Engineer: What is the starting design, and how does it sit? The target is a DUF806 family protein from Ligilactobacillus, possibly just one domain of it.

Target: MAAAQRAQKIIKSLDLPIAHVYCFNWPPGTDLDDTSTTDVLITEVNDMPTTYGSDRSNEMEEIVAVNIFYASDSTVDFDKLEQPLLGAFEVQGWFCVYSPGHSIDPDTGQVTKVFQFKHLLRKDEI

Starting binder: MSFFLNIFKRQLSPDEFEEFYRLFEEAARRRGLTPDTIRGLKAQHAFLWPLYQEFLRRRAARQ

Folding the sequences together gives this model.
Amino acid sequence: MAAAQRAQKIIKSLDLPIAHVYCFNWPPGTDLDDTSTTDVLITEVNDMPTTYGSDRSNEMEEIVAVNIFYASDSTVDFDKLEQPLLGAFEVQGWFCVYSPGHSIDPDTGQVTKVFQFKHLLRKDEI
Amino acid sequence: MSFFLNIFKRQLSPDEFEEFYRLFEEAARRRGLTPDTIRGLKAQHAFLWPLYQEFLRRRAARQ
């Protein structure tokens, strides 16, 4: 299962006020001008392999971007959505490595928040 | 537009970002757009993300 699809499952398990959670790209026919719903798009971020000593224990580094597009008329307290999301990712071994501030479109009032989560897949020693 | 461009910039070297930005400018020009005329954050991401993926594909193909 791809990293973006695993991230999708985490978000969907939280029962947050999110209408759609998409992986990779918007579905064909999506009305990109529709700002009436809160939607999430999850993309996979390419990371450069480390060259330090051929680190095979870190070759499964995965980074996903969780792009939250808040509905333009949303009254949600961002912390009440974002804090549970951060916590659930952390429990699953994803930690936030970059998150710029909320960006507001002055024409539509739509707010976007992005979290980049890194997951280190180490050799499983059971 | 600058929000997602800044995110992608962090993932690229300065020379790579300049090359990506030229790809973005050319794509906008072909559609009769400027970087500042694409409105809405969903639309901006939808425009930039496939171009970023195309840049990465071209970079890989040069190996």
């Amino acid at each position: 299962m791809a990293a973006a699809q695993r991230a999708q499952k985490i978000i969907k398990s939280l029962d947050l006020p999110i209408a759609h959670v998409y992986c990779f790209n918007w579905p064909p026919g999506t009305d990109l001008d529709d700002t009436s719903t809160t939607d999430v798009l999850i993309t996979e971020v390419n990371d450069m392999p480390t060259t330090y000593g051929s680190d095979r224990s870190n070759e499964m580094e995965e980074i996903v971007a969780v792009n939250i597009f808040y509905a333009s008329d949303s009254t949600v307290d961002f912390d009440k959505l974002e804090q549970p999301l951060l916590g659930a990712f952390e429990v699953q071994g994803w930690f936030c490595v970059y998150s710029p501030g909320h960006s507001i479109d002055p024409d539509t009032g739509q707010v976007t928040k992005v979290f980049q989560f890194k997951h280190l897949l180490r050799k499983d020693e059971i | 537009m600058s929000f997602f461009l800044n995110i992608f910039k962090r993932q690229l070297s300065p020379d790579e970002f300049e090359e990506f930005y030229r790809l973005f400018e050319e794509a906008a020009r072909r559609r009769g757009l400027t970087p500042d005329t694409i409105r809405g954050l969903k639309a901006q991401h939808a425009f930039l993300w496939p171009l970023y993926q195309e840049f990465l594909r071209r970079r890989a193909a040069r190996q």

Analyst: All structures and binding outcomes here are computational predictions, not measurements. This 63-residue minibinder lies across the target's strands and neighbouring loops. From its first helix, F3, F4, I7, R10 and Q11 cover the target's V45, F69, Y98, P100, S103, T112 and V114. Its loop residues R39 and G40 meet the target's D107 and D105, and its third helix contributes L41, K42, H45 and W49.

Engineer: What happens with K to A at position 42 and H to R at position 45 of the binder?

Analyst: The mutant ranks far worse, with no reliable placement on the target. Lysine lies against the target's W26, L32 and F69, hydrogen-bonds to the D34 backbone and forms a salt bridge with D39. Alanine is too short for that, though replacing histidine, which rests on the target's L41, may also hurt.

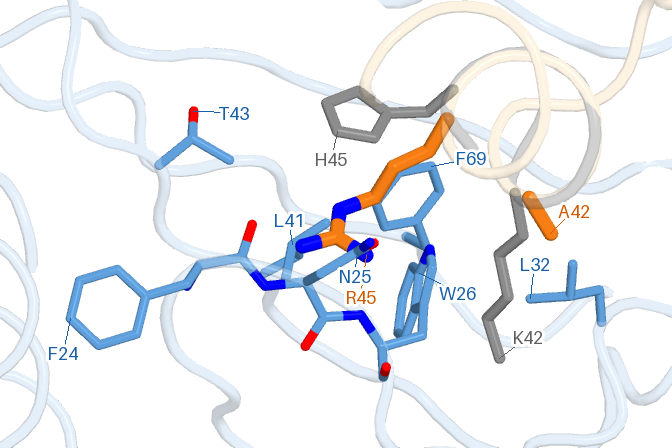
K to A at position 42 and H to R at position 45, overlaid on the baseline pose near target W26, L32, L41 and F69, with old side chains gray, new ones orange and target residues blue. Only one of the repeated predictions is pictured each time, with dashes for its possible hydrogen bonds; some don't hold up in repeat predictions, and the text doesn't count them.

Engineer: And R to M at position 39 with L to A at position 41?

Analyst: These are predicted to impair binding severely, and the docking becomes uncertain. Methionine cannot keep arginine's salt bridge to the target's D107, while alanine offers less surface than leucine to the target's F69 and D105. Either loss could be responsible.

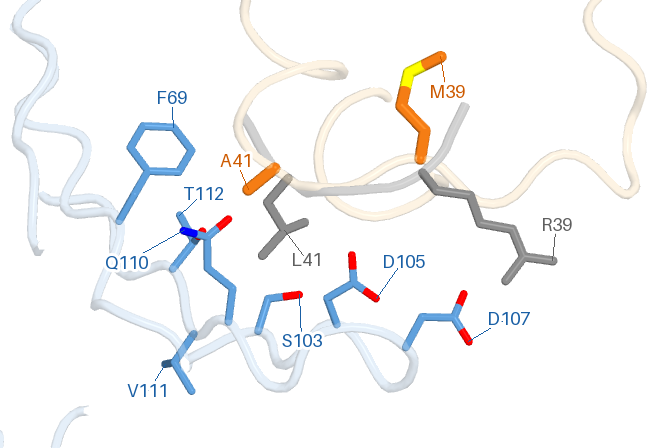
R to M at position 39 and L to A at position 41, overlaid on the baseline pose near target F69, D105 and D107.

Engineer: What about L to Y at position 41 and K to L at position 42?

Analyst: That mutant underperforms badly in silico and finds no convincing pose. Leucine at 42 keeps hydrocarbon but lacks the charge that pairs with the target's D39. Tyrosine may also be too bulky beside the target's F69.

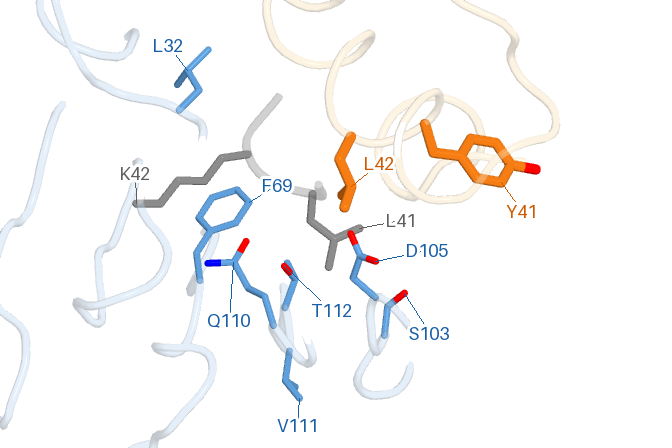
L to Y at position 41 and K to L at position 42, overlaid on the baseline pose near target L32, F69 and D105.

Engineer: K to F at position 42, alone?

Analyst: It is predicted to be very harmful, leaving no dependable complex, so changing this lysine alone can undo the modelled interface. A ring might seem suited to the target's W26 and F69, but it cannot bond to D39 or the D34 backbone, which probably matters more.

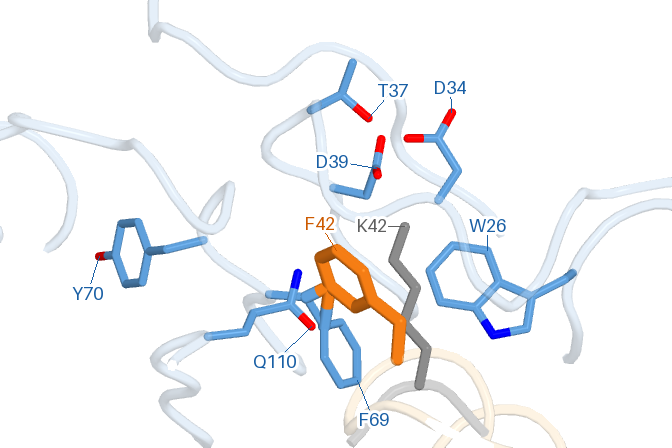
K to F at position 42, with target W26, D34, D39 and F69.

Engineer: How about A to R at position 43 and L to F at position 56?

Analyst: The pair ranks worse. Alanine only grazes the target's L32, whereas arginine forms a salt bridge with D33 and touches D107. Phenylalanine brushes the target's P49, where leucine has no lasting contact. But the binder shifts: its R39 and G40 gain backbone hydrogen bonds to the target's D107, while its F3 leaves the target's P100, S103 and T112. That lost packing may outweigh the gains.

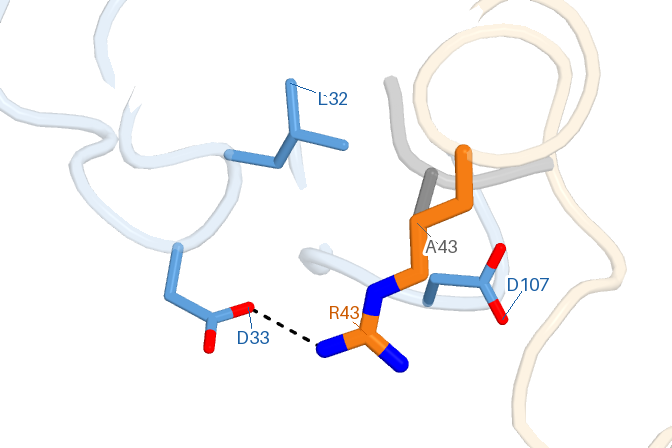
A to R at position 43, with target L32, D33 and D107.

Engineer: What of R to H at position 10 and Q to M at position 11?

Analyst: They are predicted to improve binding, and this mutant becomes the baseline. Both positions in the first helix keep their target partners, Y98 for histidine and V45 for methionine, and the binder's L41 adds contact with the target's Q110. Methionine plausibly suits a nonpolar valine better than glutamine does, but the two edits cannot be separated.

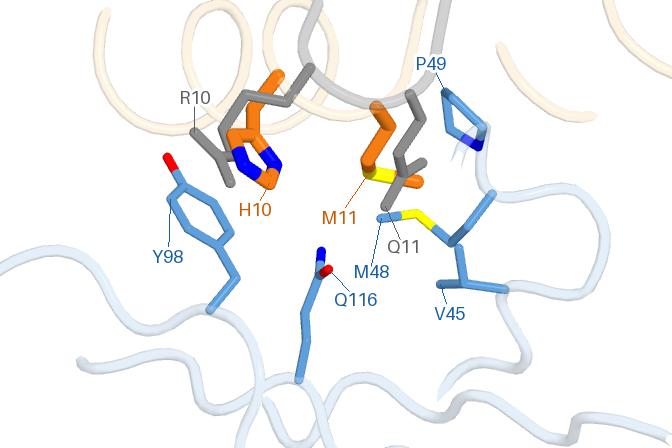
R to H at position 10 and Q to M at position 11, with target V45, Y98 and Q116.

Engineer: F to M at position 4 with K to R at position 42?

Analyst: This ranks far below the new baseline, and its position on the target is unresolved. Methionine removes an aromatic ring from against the target's F69. Arginine keeps the charge for the target's D39, but its broader tip may fit less well.

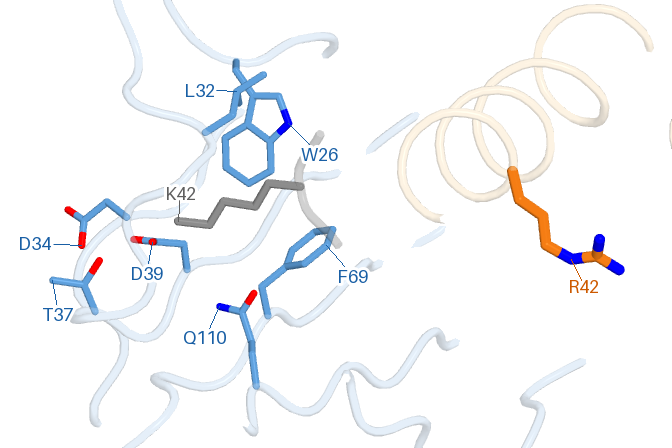
K to R at position 42, overlaid on the baseline pose near target W26, D34, D39 and F69.

Engineer: And L to T at position 12 with R to Q at position 39?

Analyst: The mutant underperforms heavily in silico, without a trustworthy pose. The binder's L12, in a loop, makes no regular target contact, so suspicion falls on neutral glutamine losing the salt bridge to the target's D107. Threonine could still disturb the binder's own fold.

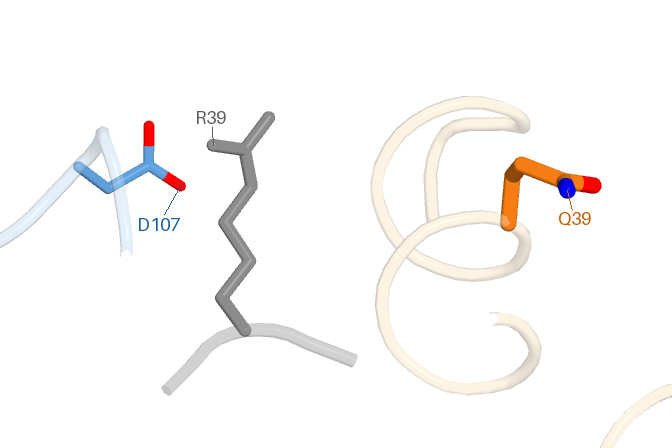
R to Q at position 39, overlaid on the baseline pose near target D107.

Engineer: What about I to Q at position 7 and G to Y at position 40?

Analyst: Together they are predicted to be very harmful, and no clear binding mode emerges. Polar glutamine replaces an isoleucine nestled against the target's Y98, P100 and V114. Glycine only skims the target's D105, but tyrosine there could crowd the site or strain the binder's loop.

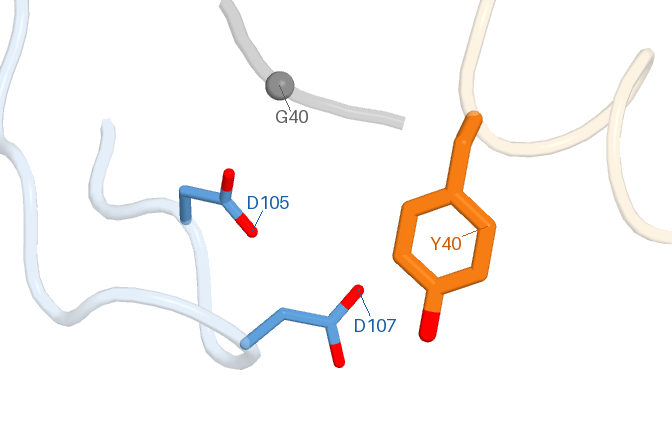
G to Y at position 40, overlaid on the baseline pose near target D105 and D107.

Engineer: F to L at position 3 and W to R at position 49?

Analyst: These rank much worse, with no credible docking. Two aromatic contacts go at once: phenylalanine against the target's P100, S103, T112 and V114, and tryptophan against its T43 and E44. A smaller leucine and a flexible arginine presumably cover those surfaces poorly.

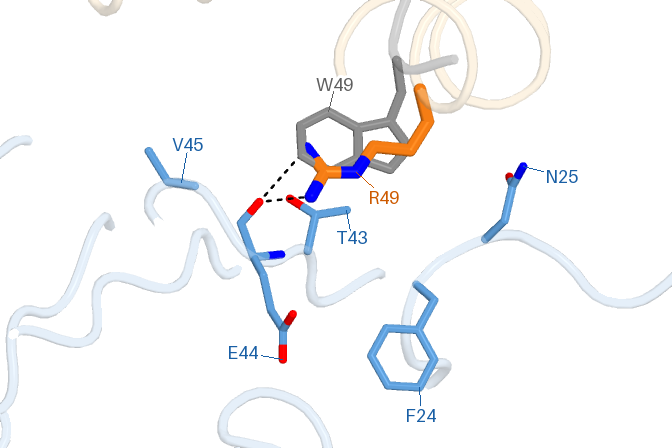
W to R at position 49, with target F24, T43 and E44.

Engineer: What does L to P at position 41 do?

Analyst: It outperforms the baseline in silico and is carried forward. Proline keeps leucine's contacts with the target's F69, D105 and Q110. It gives up T112, which the binder's F4 now reaches, and the binder's R39 settles against the target's D107. Proline often suits the start of a helix, as here, so it may steady the backbone while still supplying a compact nonpolar ring.

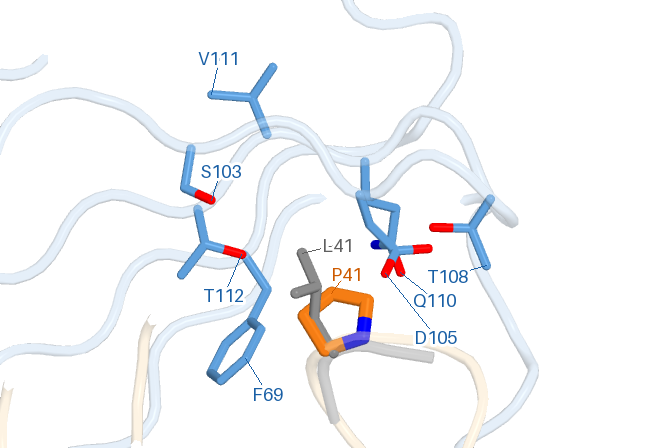
L to P at position 41, with target F69, D105, Q110 and T112.

Engineer: And K to W at position 42?

Analyst: Tryptophan is predicted to impair binding greatly, and the model cannot place the binder with confidence. As with phenylalanine, a bulky neutral ring seems unable to replace a slender chain that passes the target's W26 and F69 and delivers a charge to D39.

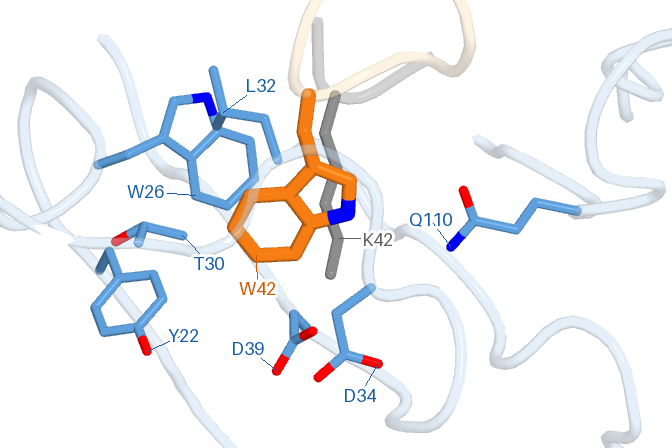
K to W at position 42, with target W26, L32, D34 and D39.

Engineer: K to R at position 42 with Y to N at position 52?

Analyst: This one ranks worse, although it stays docked. Arginine retains the target's W26, L32 and F69 and the D39 salt bridge, and adds T35, but trades the D34 backbone hydrogen bond for ones to T37 and F69. The binder's R39 loses its packing on the target's D107. Arginine looks like an imperfect substitute, though position 52, with no persistent target contact either way, could act through the fold.

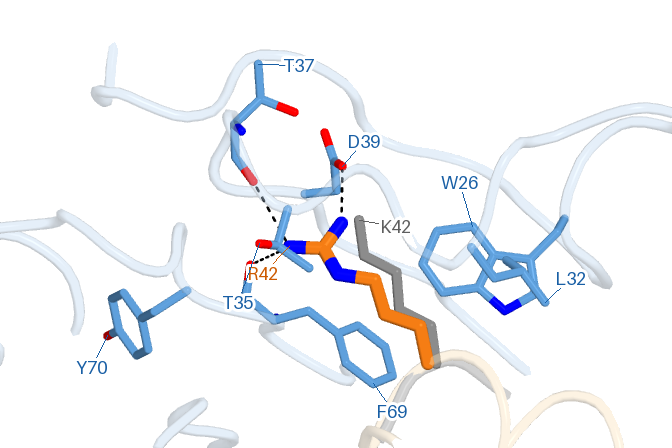
K to R at position 42, with target W26, T37, D39 and F69.

Engineer: How does Q to V at position 44 fare?

Analyst: It is predicted to be harmful. Glutamine's light touch on the target's D105 disappears, as does the binder's R39 packing on D107, and a new salt bridge from the binder's R59 to the target's D47 does not compensate. Valine's branched side chain may also sit poorly in the third helix.

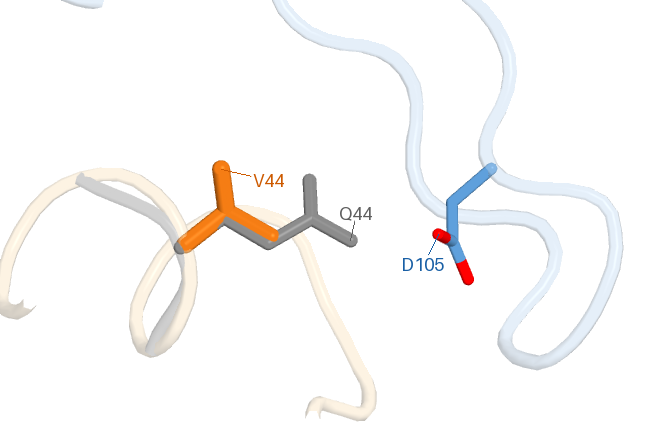
Q to V at position 44, with target D105.

Engineer: What about R to F at position 39 and H to R at position 45?

Analyst: The mutant underperforms by a wide margin in silico and has no well-defined pose. Phenylalanine removes the positive charge beside the target's D107, and arginine replaces a histidine ring now resting on the target's F69. Both positions have changed only within pairs, so the blame stays unassigned.

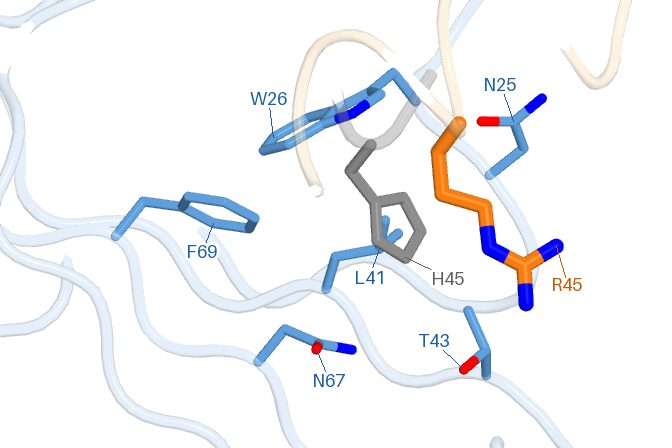
H to R at position 45, with target W26, L41, T43 and F69.

Engineer: K to N at position 42 with A to F at position 46?

Analyst: They rank far worse, and the binder's placement is again in doubt. Asparagine is neutral and probably too short to reproduce lysine's bonds to the target's D34 and D39. Alanine sits just within reach of the target's W26 and L32, where phenylalanine may lack room.

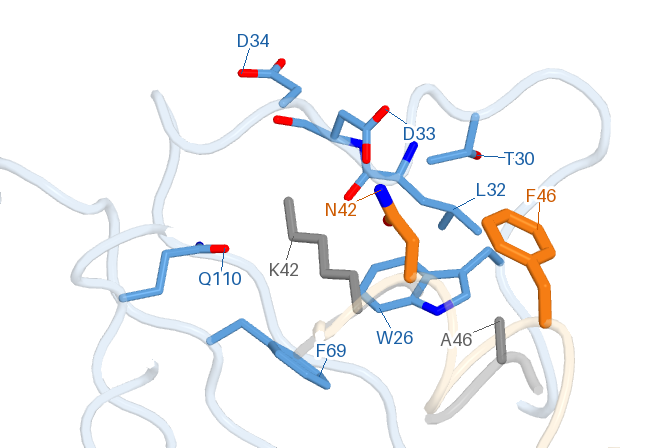
K to N at position 42 and A to F at position 46, overlaid on the baseline pose near target W26, L32 and D34.

Engineer: And A to L at position 28 with A to R at position 43?

Analyst: These are predicted to be helpful, and both are kept. Arginine turns alanine's glancing contact with the target's L32 into packing and adds a salt bridge to D33, while the binder's R59 pairs with the target's D47. Position 28, in the second helix, stays off the interface, though leucine might stabilise the fold. The same arginine appears in the earlier mutant that shifts and ranks worse, so its value may depend on the accompanying edit or the baseline.

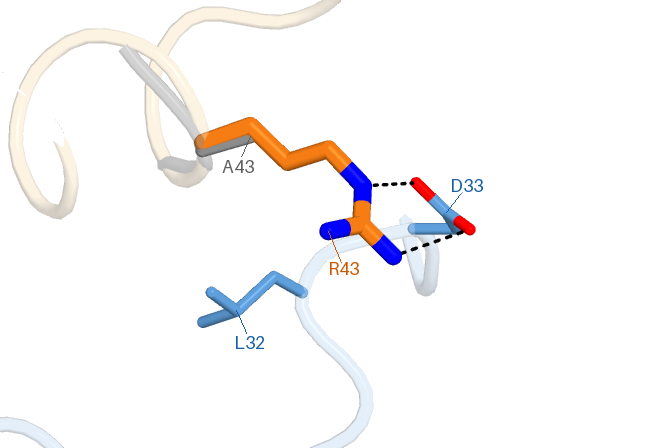
A to R at position 43, with target L32 and D33.

Engineer: Which design comes out best overall?

Analyst: That last mutant, which ranks far better than the start and has a confidently predicted interface. It carries H10, M11, L28, P41 and R43.

Final binder: MSFFLNIFKHMLSPDEFEEFYRLFEEALRRRGLTPDTIRGPKRQHAFLWPLYQEFLRRRAARQ

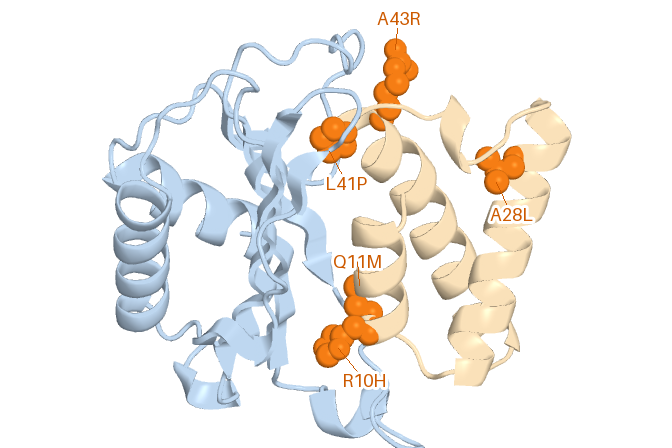
The whole final complex, with the target pale blue, the binder pale orange and side chains that differ from the start as orange spheres.

Engineer: So what does this target want from a binder?

Analyst: The predictions most clearly favor lysine at binder position 42, with its chain against the target's W26, L32 and F69 and its charge at D39. At binder position 41 they favor proline over leucine. They also lean toward arginines at 39 and 43, facing the target's acidic loop residues D107 and D33, though that evidence comes from paired edits.

With the same caveat, they favor aromatic or nonpolar cover over the target's strands and adjoining loops, from the binder's F3, F4, I7, H10, M11, H45 and W49. They argue against aromatic rings at binder position 42 and valine at 44 and, less certainly, against bulk at 40 or 46 and new contacts that come at the cost of the first helix's packing.